The starting design is a 77-residue minibinder that lays two helices across the strands of its target, a lipocalin-like domain-containing protein from Flavobacteriaceae. All structures and outcomes here are computed, by predicting each complex and assessing its interface, and none is measured.

Target sequence: MKNIKYLFVFLFSVLLSTSCNNDDDNSSDSNDSALIGSWEASDEDEGIEFSIMLTFNSNNSGTLVVESTFDGETETESDNFTWSTSGNKLTIQSSSEPPSILTYSISGNKLTITDEDGDPTILTKV

Starting binder sequence: QLESLTYFKKIKLFLELREKFFEIFKKRYKKALKEVKKKKINKKLKKRLKRKIRKNYRDSFRELAQYFKRYYRYLKQ

Computed backbone of the complex, before any changes:
Amino acid sequence: MKNIKYLFVFLFSVLLSTSCNNDDDNSSDSNDSALIGSWEASDEDEGIEFSIMLTFNSNNSGTLVVESTFDGETETESDNFTWSTSGNKLTIQSSSEPPSILTYSISGNKLTITDEDGDPTILTKV
Amino acid sequence: QLESLTYFKKIKLFLELREKFFEIFKKRYKKALKEVKKKKINKKLKKRLKRKIRKNYRDSFRELAQYFKRYYRYLKQ
């Protein structure tokens, strides 16, 4: 396997093999308020920056913001989604796509989202 | 599989491809600056050449960013 330290997903997969609880909290019919807020994953190398930020609002709306910066110039793209939780599952949906049903956990200021293929994405609370 | 990708899968594909292209961009920019540093020319000419390289790569950065905005919209169809 080539060194893919620039691929955001693979780097996080290697580093986070150890933080699962055996017991789930599945008593809630409402959305998990611990998700509310903004969570960021970013990478910076020599003045070239990439970041992704997920924001979960209490009204079940959310935003995705993707940012790139070079030489003081920033390019930003954003999108909107809706979200809900049930136990350790997070459902994210944007208008025309099938919903994403993901596994999530929160430990301290870290949000780990695991997709259907088992690939984790780790974000830090802003 | 031929089923439609979920929203989160499309986000991950977009980010992975975008990162690969921006890594190529970054390597070329660094190499261009390094080649100016090696030149046997005076400091004033080096500064002017670096400024021109920075401007050209800023223009390329904008074009690359616009390409990925269109690519994201394509994925969301």

The binder's first helix sets Y7, F8, I11, F14 and L15 against a hydrophobic target surface that includes L64, V66, F81, I92 and L102. Its second helix rests Y57 and F61 on target F70 and pairs basic side chains with target D71, E73, E75 and D79. Each mutant is made from the best design so far, called the parent.

Binder L15 packs against target V66, and binder F61 lies across target S68, T69, F70, E73 and E75. Does L15I/F61S affect binding?

It seems to: predicted binding weakens greatly, and the mutant cannot be placed with confidence. Serine gives up a broad aromatic surface, and beta-branched isoleucine suits a helix less well than leucine, so either edit could be responsible.

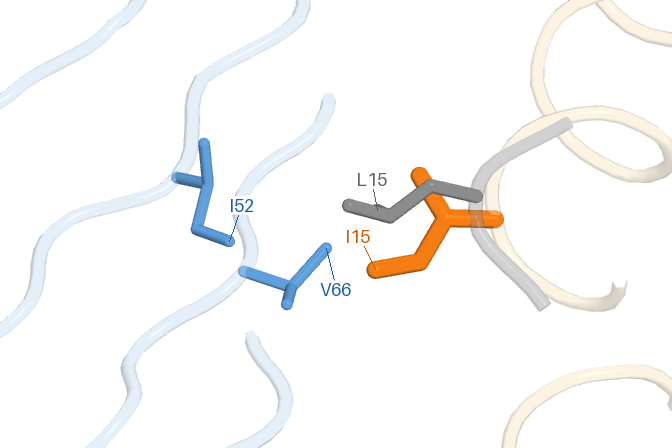
L15I near target I52 and V66, laid onto the parent's pose, with the old side chain gray, the new one orange and target residues blue. In every panel, a dashed line is a polar contact in that particular model; the discussion ignores those that don't recur across predictions.

F61W/K76S changes that same phenylalanine and a lysine that forms a salt bridge with target D79. If adopted, would it be worth keeping?

No, modelled binding declines sharply, with no reliable pose. Tryptophan may be too bulky here, or the lost charge pair may matter; this mutant cannot separate the two.

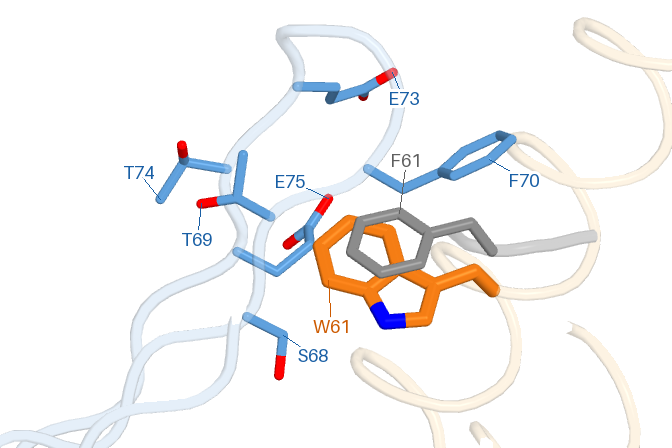
F61W laid onto the parent's pose, near target S68, T69, F70, E73 and E75.

Binder R18 hydrogen-bonds to target S68 and the backbone of target E67. Does R18Q push affinity up or down?

Far down, in the prediction, and the binder's placement becomes uncertain. This parent may rely on arginine's long reach to hold it against the strand.

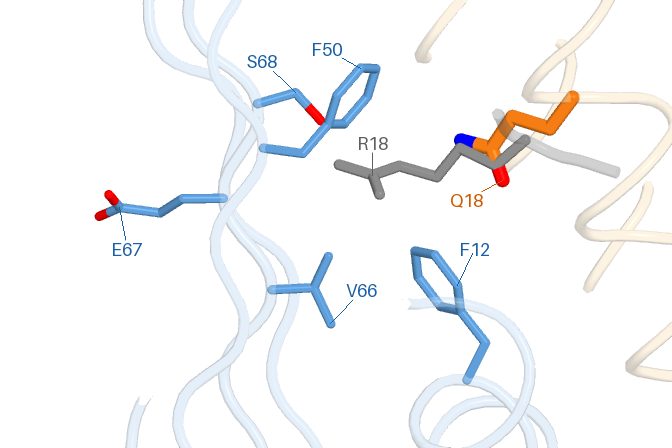
R18Q with target F50, V66, E67 and S68.

Binder S4 only grazes target P98, while binder F8 rests on target L102 and D115 and makes a backbone hydrogen bond to S100. Does S4R/F8V affect binding?

Apparently so: computed binding is much weaker, and no convincing complex emerges. Valine plausibly leaves the ring's space unfilled, though the new arginine could also contribute.

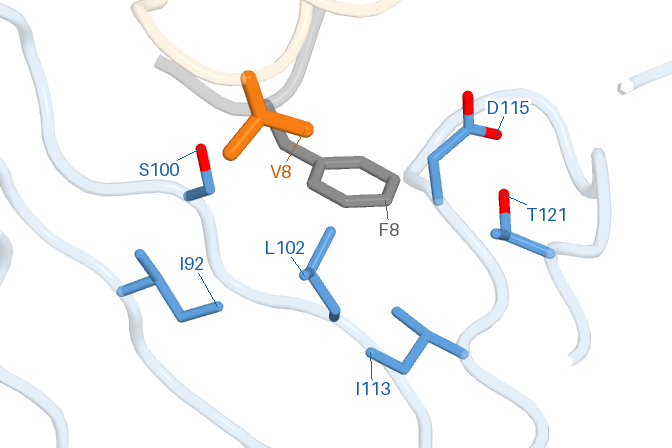
F8V laid onto the parent's pose, near target S100, L102, I113 and D115.

Binder Y7 hydrogen-bonds to target D79 and nestles against F81, I92, S94 and E97. Would Y7W be worth keeping?

Yes, predicted binding improves greatly, and this mutant becomes the parent. W7 keeps those partners, reaches target L64 and adds a backbone hydrogen bond to S100, although binder K12 loses touch with target V9. The larger indole probably fills this hydrophobic patch better while still offering a hydrogen-bond donor.

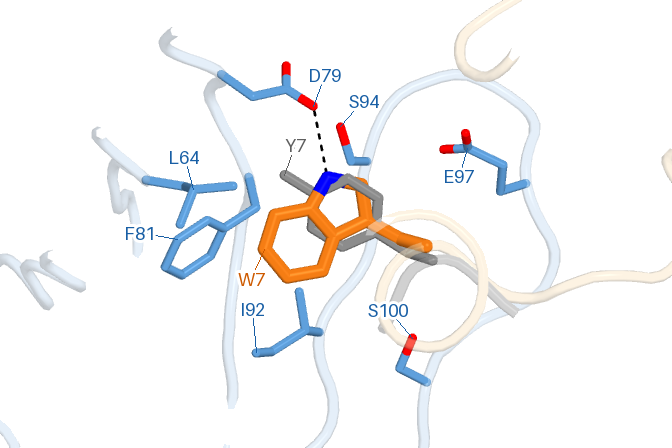
Y7W among target L64, D79, F81, I92 and S100.

Binder T6, in the loop before the first helix, sits against target P99 and S100. Does T6M move affinity up or down?

Down, by a large predicted margin. M6 touches target S100 and E116 but leaves P99, and binder F8 loses contact with target D115. The longer side chain may disturb how this end of the binder is seated.

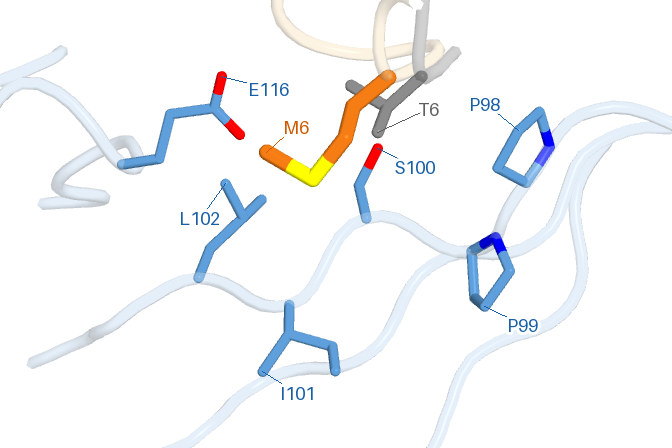
T6M beside target P99, S100 and E116.

Binder K26 touches target I48 and forms a salt bridge with D45, while binder Y72 lies against target E77 and hydrogen-bonds to D79. Does K26R/Y72W make a difference?

It seems to: modelled binding improves, and both edits pass into the parent. R26 keeps the lysine's contacts, and W72 retains only target E77. Binder K69 switches its salt bridge from target E75 to E77, and binder F61 and F68 gain contacts with target T74 and E75, respectively. The second helix may settle more favorably, but neither edit can be credited alone.

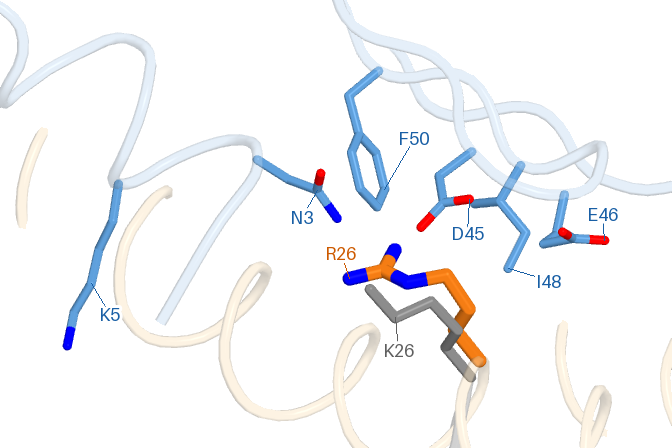
K26R near target D45, E46 and I48.

In the first helix, binder E23 just brushes target M1, and binder I24 has no lasting target contact. If E23L/I24S were adopted, would it help?

No, computed binding declines steeply. L23 meets target E46 and I48, but the binder shifts: its T6 leaves target P99 and S100, and its F8 loses the hydrogen bond to S100. The leucine might favor a competing placement, or the serine might destabilize the helix.

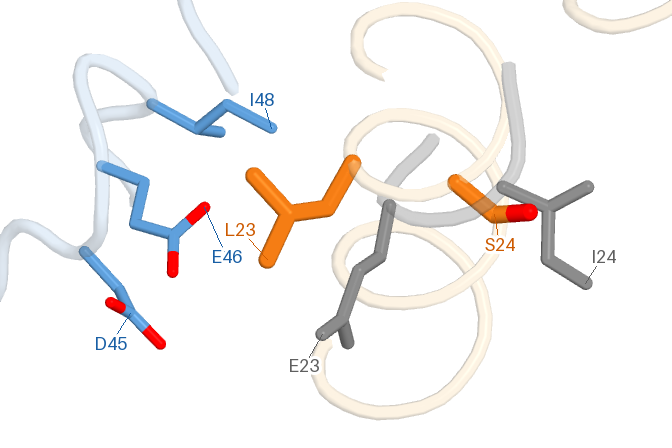
E23L/I24S near target D45, E46 and I48, with the parent laid onto the new pose.

Binder K27 has no consistent partner on the target. Does the charge reversal K27D raise or lower affinity?

Neither, the prediction suggests, so the parent stays. D27 also finds no partner, which probably explains why its charge matters so little.

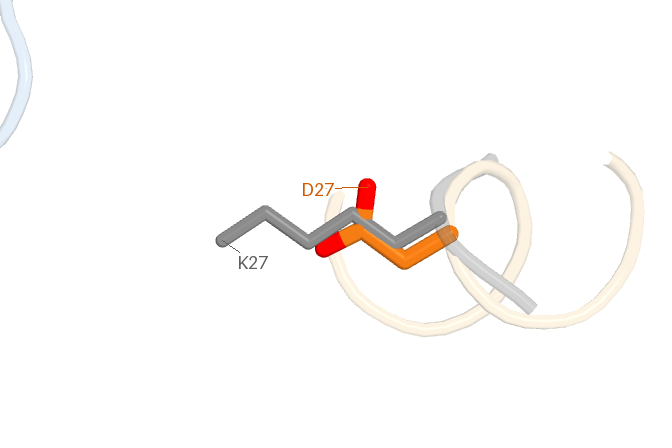
K27D, with no target residue close enough to be drawn.

Binder F68, in the second helix, now leans on target E75. Does F68P affect binding?

It appears to: predicted binding falls drastically, and the model finds no dependable arrangement. Proline lacks the backbone hydrogen-bond donor a helix needs, so it likely distorts the helix as well as removing the aromatic contact.

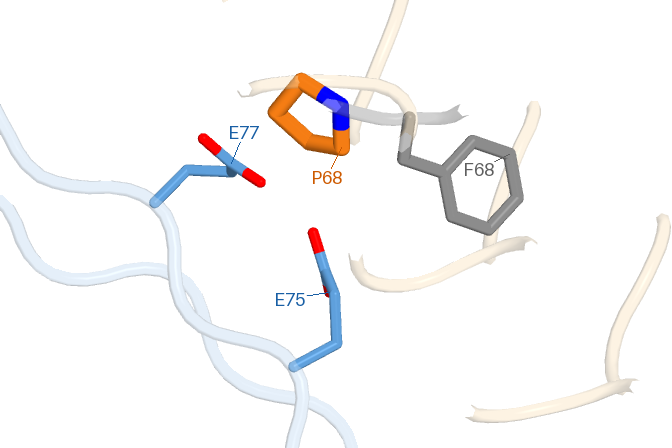
F68P laid onto the parent's pose, near target E75 and E77.

Binder K30 lies against target E46, and binder E23 skims target M1. Would E23D/K30S be worth adopting?

Not especially; modelled binding barely changes, and the parent is retained. D23 has no steady partner, S30 hardly reaches target E46, and target I48 trades contact with binder R26 for binder F22. Both edited positions look peripheral.

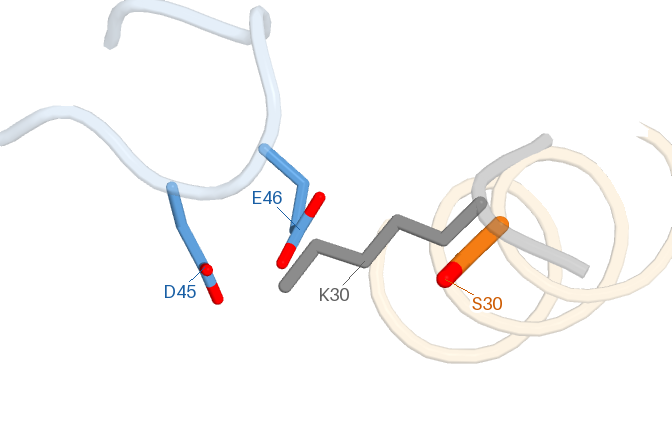
K30S beside target D45 and E46.

Binder R18 still hydrogen-bonds to target E67 and S68, and binder F22 rests on target F50 and S68. Which way does R18Q/F22L push affinity?

Up, as predicted, making this mutant the parent. Q18 only grazes target F50, V66, S68 and E75, while L22 settles against target I4 and I48. These contacts do not readily explain the gain. R18Q alone is very damaging in the starting design, so its effect seems to depend on context, whether the leucine one turn away or the edits already inherited.

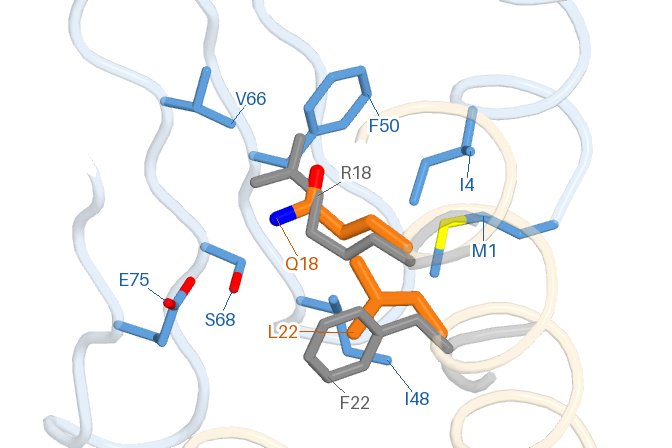
R18Q/F22L among target I4, I48, F50, V66 and S68.

Neither K27 nor L45 of the binder holds a steady contact with the target. Does K27D/L45E alter binding?

It doesn't appear to in the prediction, and neither edit is kept. D27 now forms a salt bridge with target K2, while E45 remains unengaged. A charge pair at the rim may earn little because water competes for both partners.

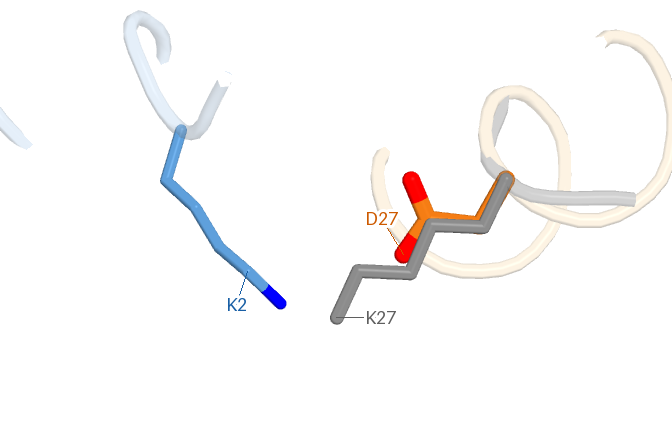
K27D with target K2.

Binder L22 touches target I4 and I48, while binder E23 now has no regular partner. If L22V/E23R were adopted, would it be worth keeping?

No, expected binding drops sharply. V22 contacts target I48 and F70, and R23 pairs with target D45, but the pose moves. Binder F8 loses its hold on target S100 and D115, and binder K10 stops packing against target E97. Either edit may draw the helix toward local contacts at the expense of distant ones.

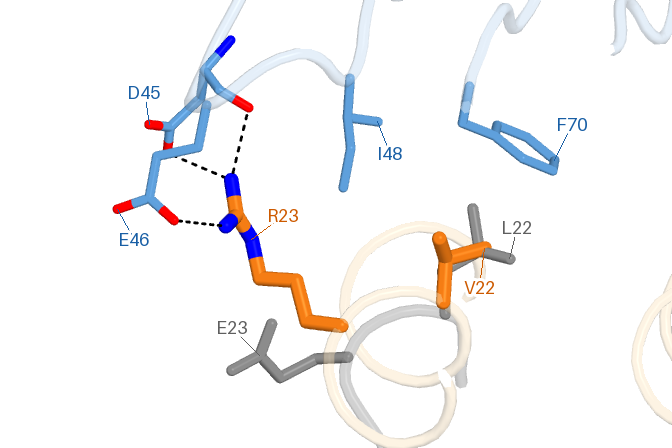
L22V/E23R near target D45, I48 and F70, with the parent laid onto the new pose.

F8W/E23L replaces that free glutamate and the binder ring lying on target L102, I113 and D115. Does affinity go up or down?

In neither direction, as computed, so the parent stands. W8 keeps target L102, I113 and the backbone hydrogen bond to S100, exchanging D115 for L54 and T121, while L23 touches target I4. The site seems to accommodate a larger ring without clearly rewarding it.

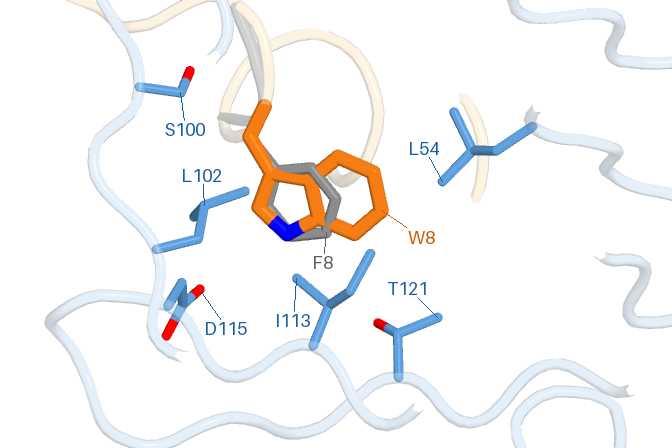
F8W among target L54, L102, I113, D115 and T121.

Does E23L by itself, replacing only the binder's unpartnered glutamate, affect binding?

Seemingly not: predicted binding is about the same, and the edit is dropped. L23 makes only glancing contact with target N3 and K5. This points toward I24S as the trouble in E23L/I24S, although the parents differ.

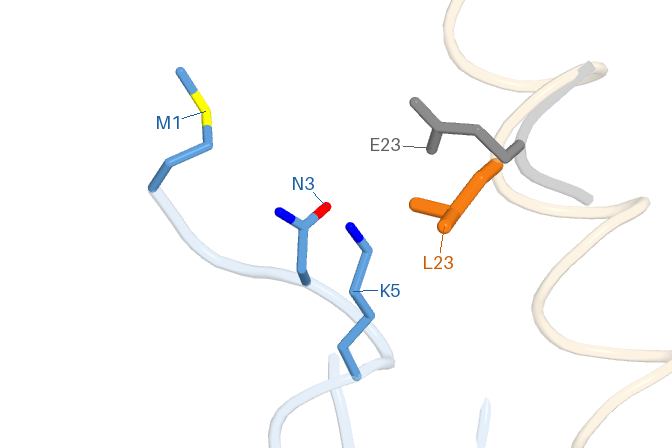
E23L near target M1, N3 and K5.

The best design overall is Y7W/R18Q/F22L/K26R/Y72W, which has a confidently modelled interface and is predicted to bind far better than the start.

Final binder sequence: QLESLTWFKKIKLFLELQEKFLEIFRKRYKKALKEVKKKKINKKLKKRLKRKIRKNYRDSFRELAQYFKRYWRYLKQ

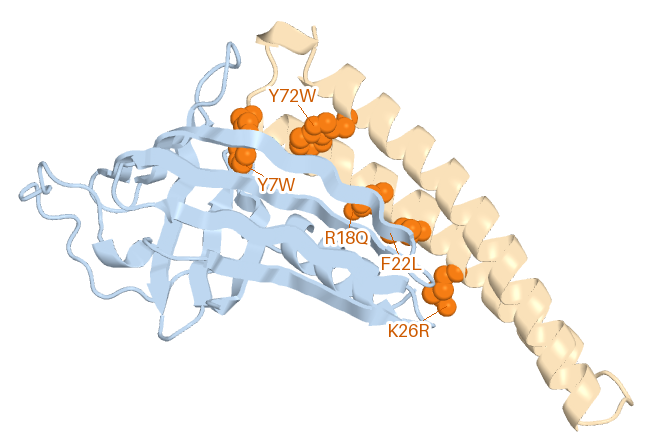
The whole final complex, with the target pale blue, the binder pale orange and the side chains that differ from the start as orange spheres.

For this target, the predictions favor a hydrophobic anchor at the start of the binder's first helix. Tryptophan at position 7, against target L64, F81 and I92, is the only edit that helps when tested alone. Around it, the favored binder has a compact threonine at 6, an aromatic ring at 8 with its backbone bonded to target S100, and nonpolar side chains at 11, 14 and 15 over target L64 and V66.

Farther along, binder F25, Y29, Y57 and F61 gather around target F70, and basic residues at 26, 54, 58, 62, 69 and 76 meet the target's acidic side chains. Binder Q18 with L22, and R26 with W72, are supported only as pairs, while positions 23, 27, 30 and 45 can tolerate change. The predictions disfavor methionine at 6, proline in the second helix, and edits that shift the anchor. They also argue for caution with valine at 8 or 22, serine at 24 and replacements of L15 or F61, though each of these is tested only alongside another edit.